# Designing a minibinder against a GreA/GreB domain protein

The target is a protein from Asticcacaulis that contains a transcription elongation factor GreA/GreB C-terminal domain. The site is a mostly helical surface with a short stretch of strand and loop, combining a hydrophobic patch with several acidic side chains.

Target sequence: MTYLNTRPGRSAPLPHILIGWDDFETLNRLADAATGDLELAAQYLRRELDRAAVVATMKLNPAVVRLGSVVSYAAGTGAQRTVQLVLPGEADISAGRISILTPVGAALIGLRAGQTITFTTAQGRQQSLEVFGVDQAPPAKA

Starting minibinder, 71 residues: NEREELEKRIIRLAEELFELMFKKLFPGEEDEEVREKFRKKFYAWIDSRFKLLSDKEFEKYLRKLIKKYSQ

Folding the sequences together gives this model.
Amino acid sequence: MTYLNTRPGRSAPLPHILIGWDDFETLNRLADAATGDLELAAQYLRRELDRAAVVATMKLNPAVVRLGSVVSYAAGTGAQRTVQLVLPGEADISAGRISILTPVGAALIGLRAGQTITFTTAQGRQQSLEVFGVDQAPPAKA
Amino acid sequence: NEREELEKRIIRLAEELFELMFKKLFPGEEDEEVREKFRKKFYAWIDSRFKLLSDKEFEKYLRKLIKKYSQ
């Protein structure tokens, strides 16, 4: 097999992602229930969940993006942004909370700082997304 | 019949996957409450996916996961 140069002008290979078991179960069920305008983001999320390495939630590295994480990232040539990744019912752009069922939200889950992933924007274009930092918000009071 | 045999295979595959994933995620765990909590979430996920796929697609999905968690 002839060695082929895969750069530049080609999409990067998809990064290895990690997901805790509880998020894996929750997000699969969320994606499976999505309809209408959310269907495309849900399909993308299902694909990411299918390739993810699943670990026990308590063993998930705290530097990995999970539900509730505060994430600093940039998409394409855009400015760096900081958002909190939440369930759809908790989304509030003015508060910096973005839904997991959006193209950016679904692309962020399971990544850590330094990783890049290619995703499809709401307009149908391919863009890169790079994670610069991940902070975990304190969990809601159990 | 052929549908009944497919359903029996799907049940066996789901049970096999349950055991493989439980062993991987909770190695050495003997607490029945932990096992039953995992079972509840596992079958919630599996039932949700079963409703979205044809029986044939679902069997393929289960076999792919079994291969993944057998390694």
């Amino acid at each position: 097999m002839t060695y082929l140069n895969t750069r530049p002008g080609r999409s990067a290979p998809l990064p290895h992602i990690l997901i805790g078991w509880d998020d894996f179960e929750t997000l699969n069920r969320l994606a499976d229930a999505a309809t209408g305008d959310l269907e495309l983001a849900a399909q993308y999320l299902r694909r990411e969940l299918d390739r993810a390495a699943v670990v026990a939630t308590m063993k998930l590295n705290p530097a990995v993006v999970r539900l509730g994480s505060v994430v600093s990232y940039a998409a394409g040539t855009g400015a760096q942004r900081t958002v909190q990744l939440v369930l759809p019912g908790e989304a509030d752009i003015s508060a910096g909370r973005i839904s997991i069922l959006t193209p950016v939200g679904a692309a962020l889950i399971g990544l850590r700082a330094g990783q890049t992933i290619t995703f499809t924007t709401a307009q149908g274009r391919q863009q890169s997304l790079e994670v610069f930092g991940v902070d975990q918000a304190p969990p809601a009071k159990a | 019949n052929e549908r009944e045999e497919l359903e029996k295979r799907i049940i066996r595959l789901a049970e096999e996957l349950f055991e493989l994933m439980f062993k991987k995620l909770f190695p050495g765990e003997e607490d029945e409450e932990v096992r039953e909590k995992f079972r509840k979430k596992f079958y919630a996920w599996i039932d949700s996916r079963f409703k979205l796929l044809s029986d044939k697609e679902f069997e393929k999905y289960l076999r792919k996961l079994i291969k993944k968690y057998s390694q």

In the starting design, binder residues M21 and L25 on helix 1 and F38, K41, F42 and W45 on helix 2 gather around the target's W21. Further along helix 2, S48, R49 and L52 meet the target's D32, while K68 on helix 3 reaches the target's backbone.

All the structures here are computed, and every outcome is a prediction from the modelled interface rather than a measurement. Each round makes one or more replacements in the best binder so far, called the reference.

Round 1. The W45->K/S48->Q/R49->Q variant, set against the reference, is predicted to be a far weaker binder. On helix 2, W45 rests against the target's W21, F24 and N28, S48 hydrogen-bonds to its D32, and R49 forms salt bridges with its D32 and D50. The variant has no reliable placement on the target. Losing hydrophobic surface and charge pairing together is a plausible cause, though the replacements cannot be judged separately.

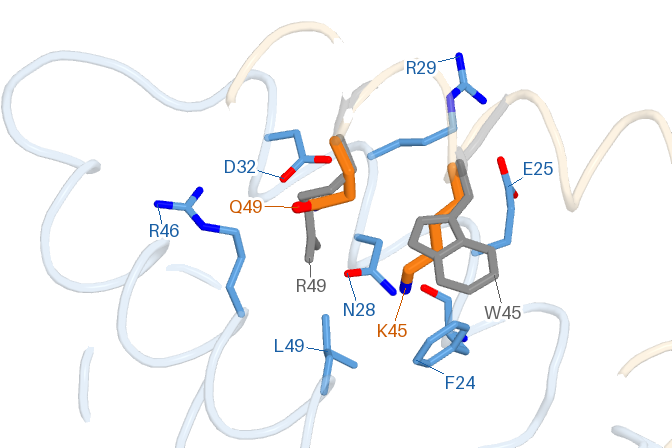
W45->K and R49->Q overlaid on the reference pose near target F24, N28, D32 and R46, with old side chains gray, new ones orange and target residues blue. Throughout, dashed lines are the polar contacts of just the one model drawn; the discussion ignores those that don't recur across predictions.

Round 2. The L25->W variant is expected to bind much less tightly than the reference. The binder's leucine sits against the target's W21, V54 and V55, and with tryptophan there, no convincing complex emerges. Both residues are hydrophobic, so the trouble may be the size and shape of the rigid ring.

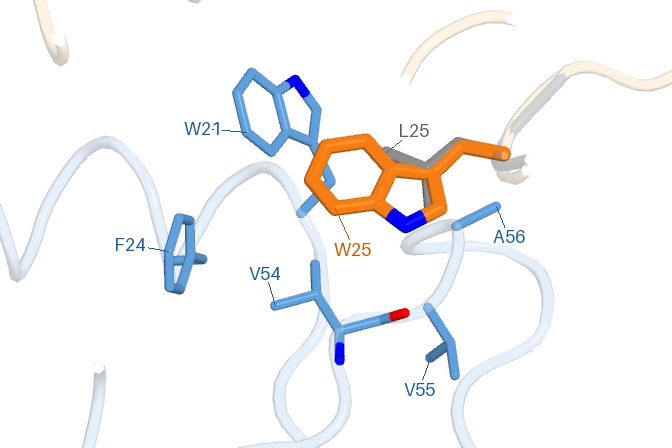
L25->W overlaid on the reference pose, beside target W21, V54 and V55.

Round 3. The short version for L25->K/F38->H/K41->N: much worse predicted binding. All three original residues touch the target's W21, and K41 also pairs with its D22. The variant's position is too uncertain to read new contacts from, but a more polar surround probably suits the target's tryptophan poorly, and asparagine cannot supply a salt bridge.

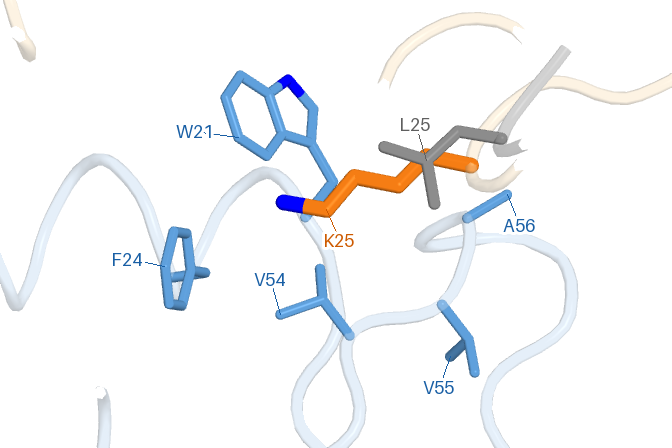
L25->K superimposed on the reference pose, with target W21, F24, V54 and V55.

Round 4. For F42->Y/K68->E/Y69->G, the prediction is a large regression from the reference. Beforehand, F42 leans on the target's W21, K68 hydrogen-bonds to the backbone of its A52, and Y69 grazes its V54. Afterwards, the binding arrangement is unclear. Glutamate cannot donate a hydrogen bond as lysine does, and glycine may loosen helix 3, but neither effect is isolated here.

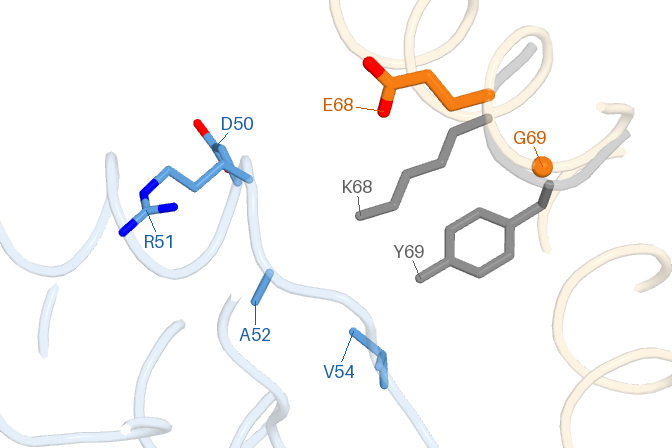
K68->E and Y69->G overlaid on the reference pose, near target D50, R51, A52 and V54.

Round 5. Set against the reference, L52->E is a weaker binder in the prediction. This helix 2 leucine lies against the target's D32, and the glutamate version cannot be placed with confidence. Repulsion between neighbouring negative charges is a reasonable explanation.

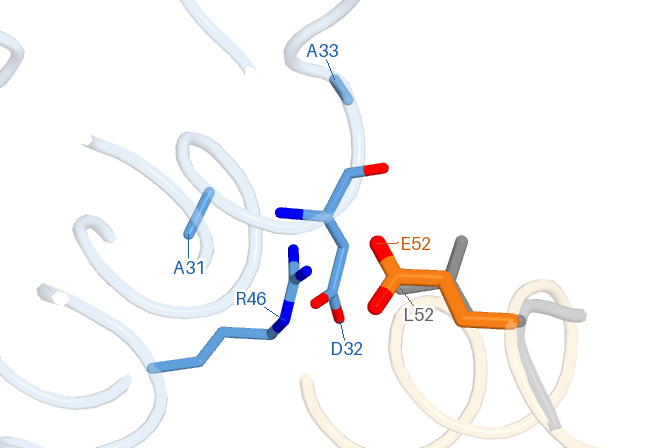
L52->E laid onto the reference pose, beside target D32 and R46.

Round 6. Y69->W should, by the computation, bind less tightly than the reference. The larger ring turns a glancing touch from helix 3 into real packing against the target's V54. Elsewhere, however, F42 leaves the target's W21 and R49 loses a backbone hydrogen bond to its D32. The local gain may come at the expense of the overall fit.

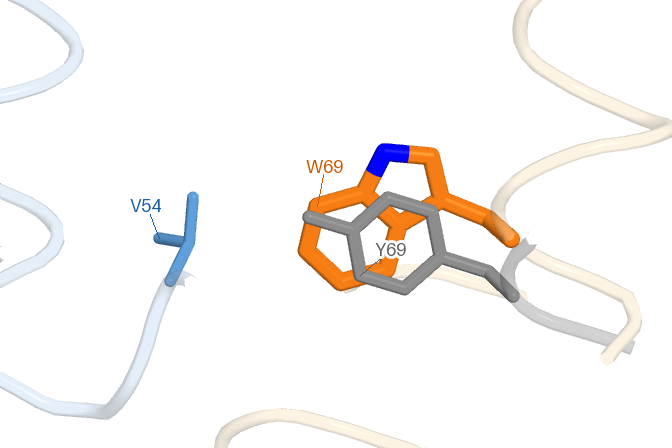
Y69->W next to target V54.

Round 7. In short, K41->F/A44->N/Y69->W gives worse predicted binding. In the reference, K41 lies along the target's W21 and E25 and pairs with its D22, while A44 only brushes its E25 and R29. No dependable complex is found for the variant. Phenylalanine's lack of charge may matter, but Y69->W is already unfavorable alone.

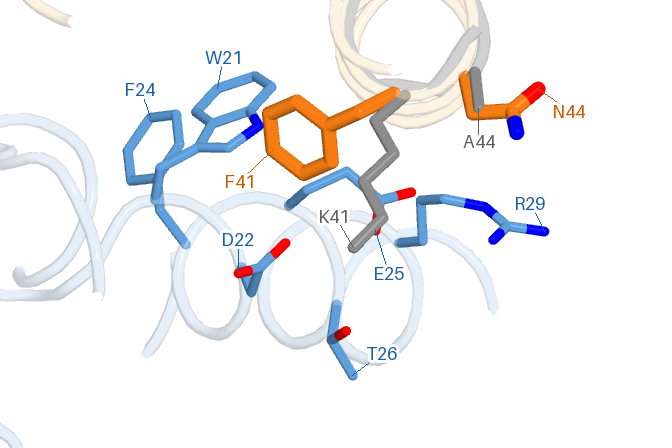
K41->F and A44->N overlaid on the reference pose, near target W21, D22, E25 and R29.

Round 8. W45->I comes out as a large predicted improvement and becomes the reference. Isoleucine keeps the tryptophan's contacts with the target's W21, F24 and N28. Binder L52 now also reaches the target's R46, and Y69 hydrogen-bonds to the backbone of its V54. In exchange, M21 and F42 lose contact with the target's W21, and K41 loses its salt bridge. A more compact hydrophobic side chain may let helix 2 settle better against the same patch.

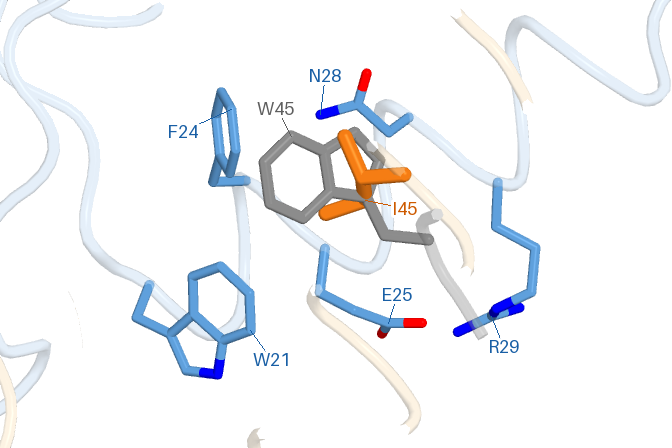
W45->I among target W21, F24, E25 and N28.

Round 9. Compared with the new reference, L25->M is modelled as a far weaker binder. Leucine's packing against the target's W21, V54 and V55 gives way to an uncertain arrangement. Methionine is similarly hydrophobic but unbranched and more flexible, so it may hold this patch less well, at least with these neighbours.

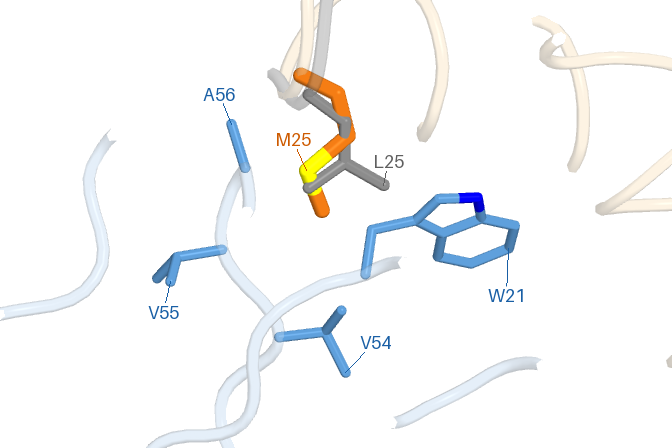
L25->M beside target W21, V54, V55 and A56.

Round 10. The F26->Y variant is expected to bind less tightly than the reference. This binder loop residue goes from skimming the target's W21 to resting on its A56. M21, F42 and K41 recover the contacts lost in round 8, while L52 and Y69 give up the ones they gained. That reversal suggests a drift back toward the earlier, less favorable seating.

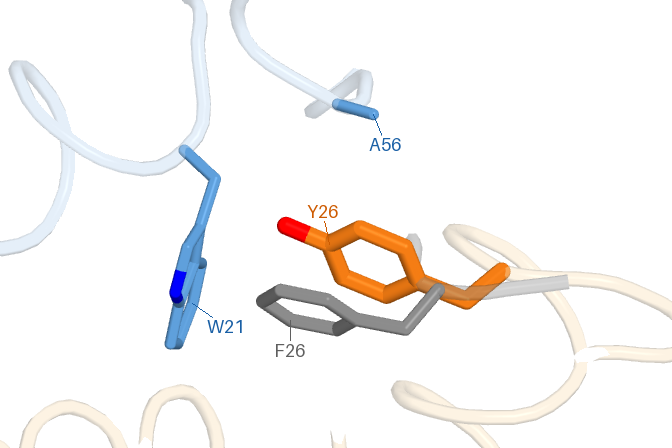
F26->Y with target W21 and A56.

Round 11. The short version for I45->H: binding is predicted to be much worse. Isoleucine fits against the target's W21, F24 and N28, whereas histidine leaves the binder without a well-defined position. Alongside round 8, this suggests that the spot prefers a compact aliphatic group to a ring, especially a polar one.

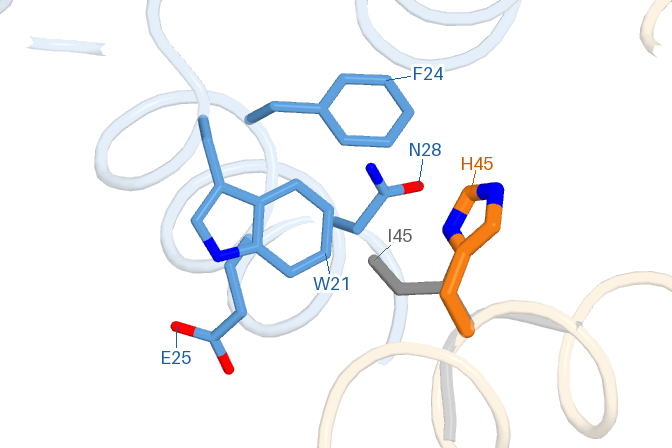
I45->H superimposed on the reference pose, near target W21, F24, E25 and N28.

Round 12. L25->I/S48->G/L65->Q registers a predicted improvement, and all three replacements join I45 in the reference. I25 keeps leucine's partners and adds the target's A56. G48 gives up serine's hydrogen bond to the target's D32, while Q65 on helix 3 bonds to the backbone of its D50, where leucine had no lasting contact. Nearby, M21 and F26 settle onto the target's W21 and F26 also meets its A56, although Y69 loses its hydrogen bond. Fuller hydrophobic packing and the new polar link may outweigh the losses, but no single replacement can take the credit.

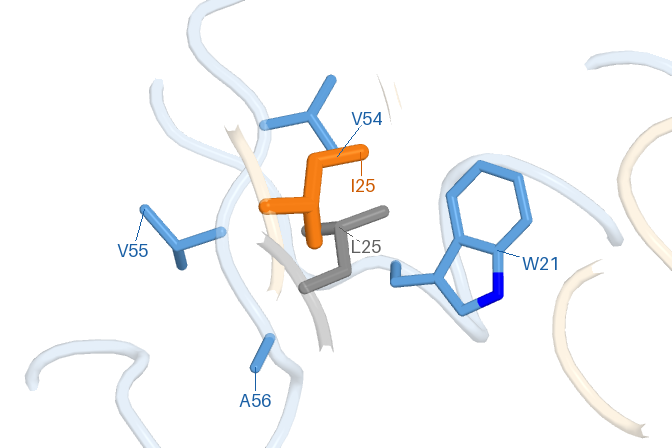
L25->I among target W21, V54, V55 and A56.

Round 13. The F26->I/K41->Y/K68->V variant, set against this reference, is a far weaker predicted binder. In the reference, F26 covers the target's W21 and A56, K41 again pairs with its D22, and K68 bonds to its backbone at D50 and A52. The variant's contacts cannot be assigned reliably. Tyrosine has no positive charge and valine's side chain cannot hydrogen-bond, so lost polar anchoring probably contributes.

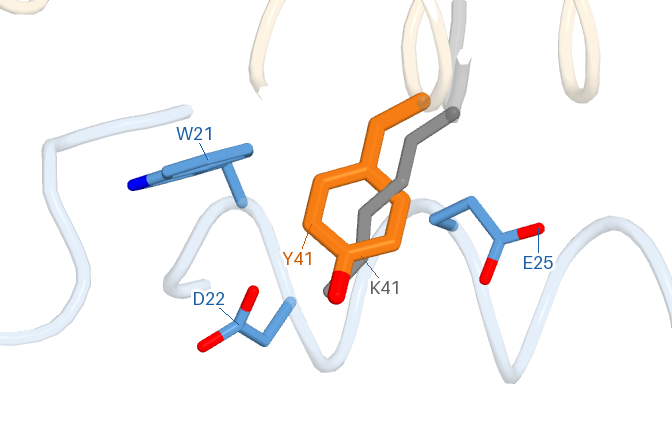
K41->Y beside target W21, D22 and E25.

Round 14. K41->R/Q65->G/K68->V is expected to bind far less tightly than the reference. No trustworthy pose emerges, even though arginine preserves the charge facing the target's D22. Glycine and valine remove the helix 3 side chains that bond to the target's backbone at D50 and A52. That could explain the result, though arginine's bulkier tip may also fit poorly.

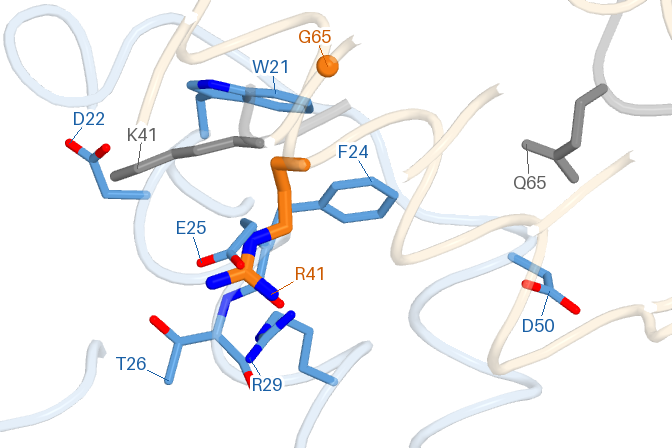
K41->R and Q65->G overlaid on the reference pose, with target W21, D22, E25 and D50.

Round 15. In brief, R49->H means much worse predicted binding. Arginine hydrogen-bonds to the target's N28, lies against its D32 and R46, and forms salt bridges with its D32 and D50. Histidine still hydrogen-bonds to the target's N28 and also to its D32, but the packing and salt bridges disappear. Hydrogen bonds alone seem a poor substitute for arginine's reach and charge.

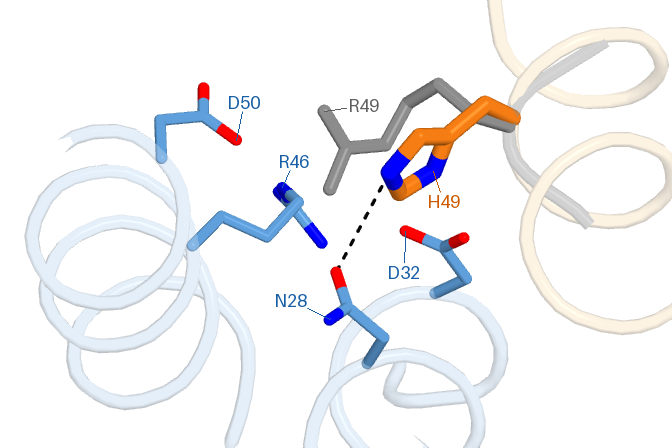
R49->H among target N28, D32, R46 and D50.

Round 16. For M21->L/I25->M/L52->R, the prediction is essentially no change, so the reference stays. R52 gains salt bridges to the target's D32 and E39 and a bond to its D32 backbone, but sits close to its positively charged R46. Binder Y61 and Y69 also pick up contacts, with the target's D50 and V54 respectively. Meanwhile, L21, F26 and K41 come away from the target's W21, and M25 and F26 miss its A56. Polar gains may be offsetting hydrophobic losses. Methionine at 25 is tolerated in this company, unlike in round 9, so its effect appears to depend on context.

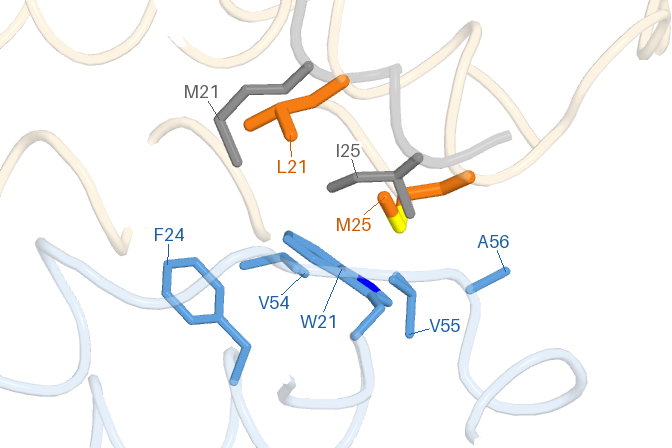
I25->M and M21->L near target W21, F24, V54, V55 and A56.

Round 17. Set against the reference, R49->M is computed to be a far weaker binder. Methionine offers a long side chain but cannot reproduce arginine's salt bridges to the target's D32 and D50, and the complex becomes poorly defined. As with histidine, the missing positive charge is a likely cause.

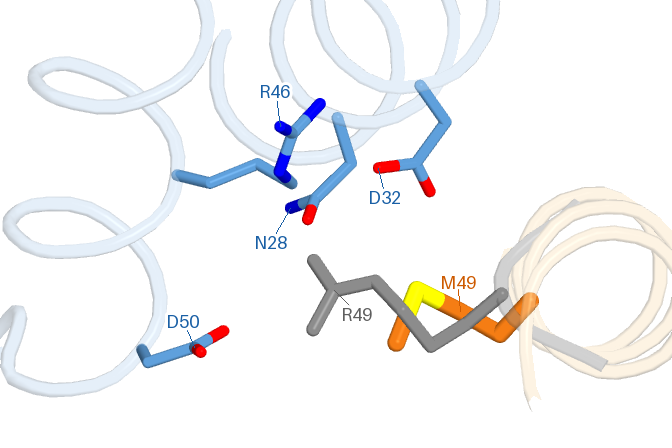
R49->M laid onto the reference pose, with target N28, D32, R46 and D50.

Round 18. The K41->L variant is predicted to bind much less tightly than the reference. Lysine lays its chain against the target's W21 and E25 while its charged tip meets the target's D22. With leucine, the binder has no clear placement. Leucine could offer packing but no charge, which suggests that this position needs both.

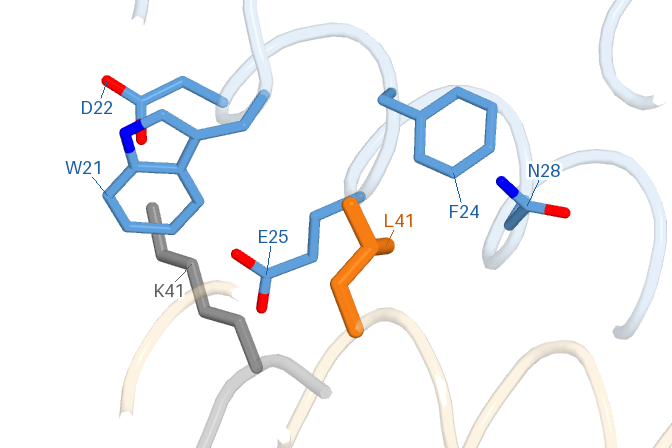
K41->L beside target W21, D22, F24, E25 and N28.

The best design overall is the one from round 12, carrying L25->I/W45->I/S48->G/L65->Q relative to the start. It is predicted to bind far better than the starting design, and its interface is modelled with confidence.

Final sequence: NEREELEKRIIRLAEELFELMFKKIFPGEEDEEVREKFRKKFYAIIDGRFKLLSDKEFEKYLRKQIKKYSQ

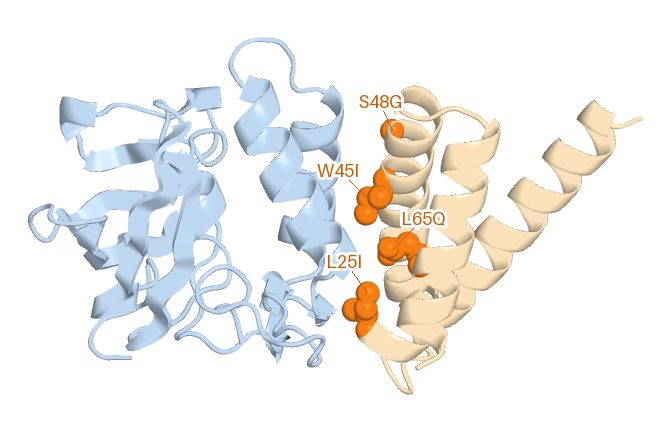
The whole final complex, with the target pale blue, the binder pale orange and the side chains that differ from the start as orange spheres.

The predictions favor a binder that surrounds the target's W21, here using M21, I25, F26, F38, I45 and the chain of K41. Binder position 45 does best with a compact hydrophobe, isoleucine outperforming both tryptophan and histidine. Position 25 suits a branched leucine or isoleucine spanning the target's W21 and its strand at V54 and V55. Tryptophan fares poorly there, and methionine is unreliable.

Around that patch, the predictions favor long, positive side chains facing the target's acids: K41 for its D22, and R49 for its D32 and D50. Binder L52 packs against the target's D32 and R46. Hydrogen-bond donors at binder positions 65 and 68 reach the target's backbone at D50 and A52, though their support comes only from combined replacements. The changes to avoid, on these predictions, are removing the charge at 41 or 49, putting an acid at 52, and enlarging the aromatic residues at 26 or 69, where a new local contact comes with losses elsewhere.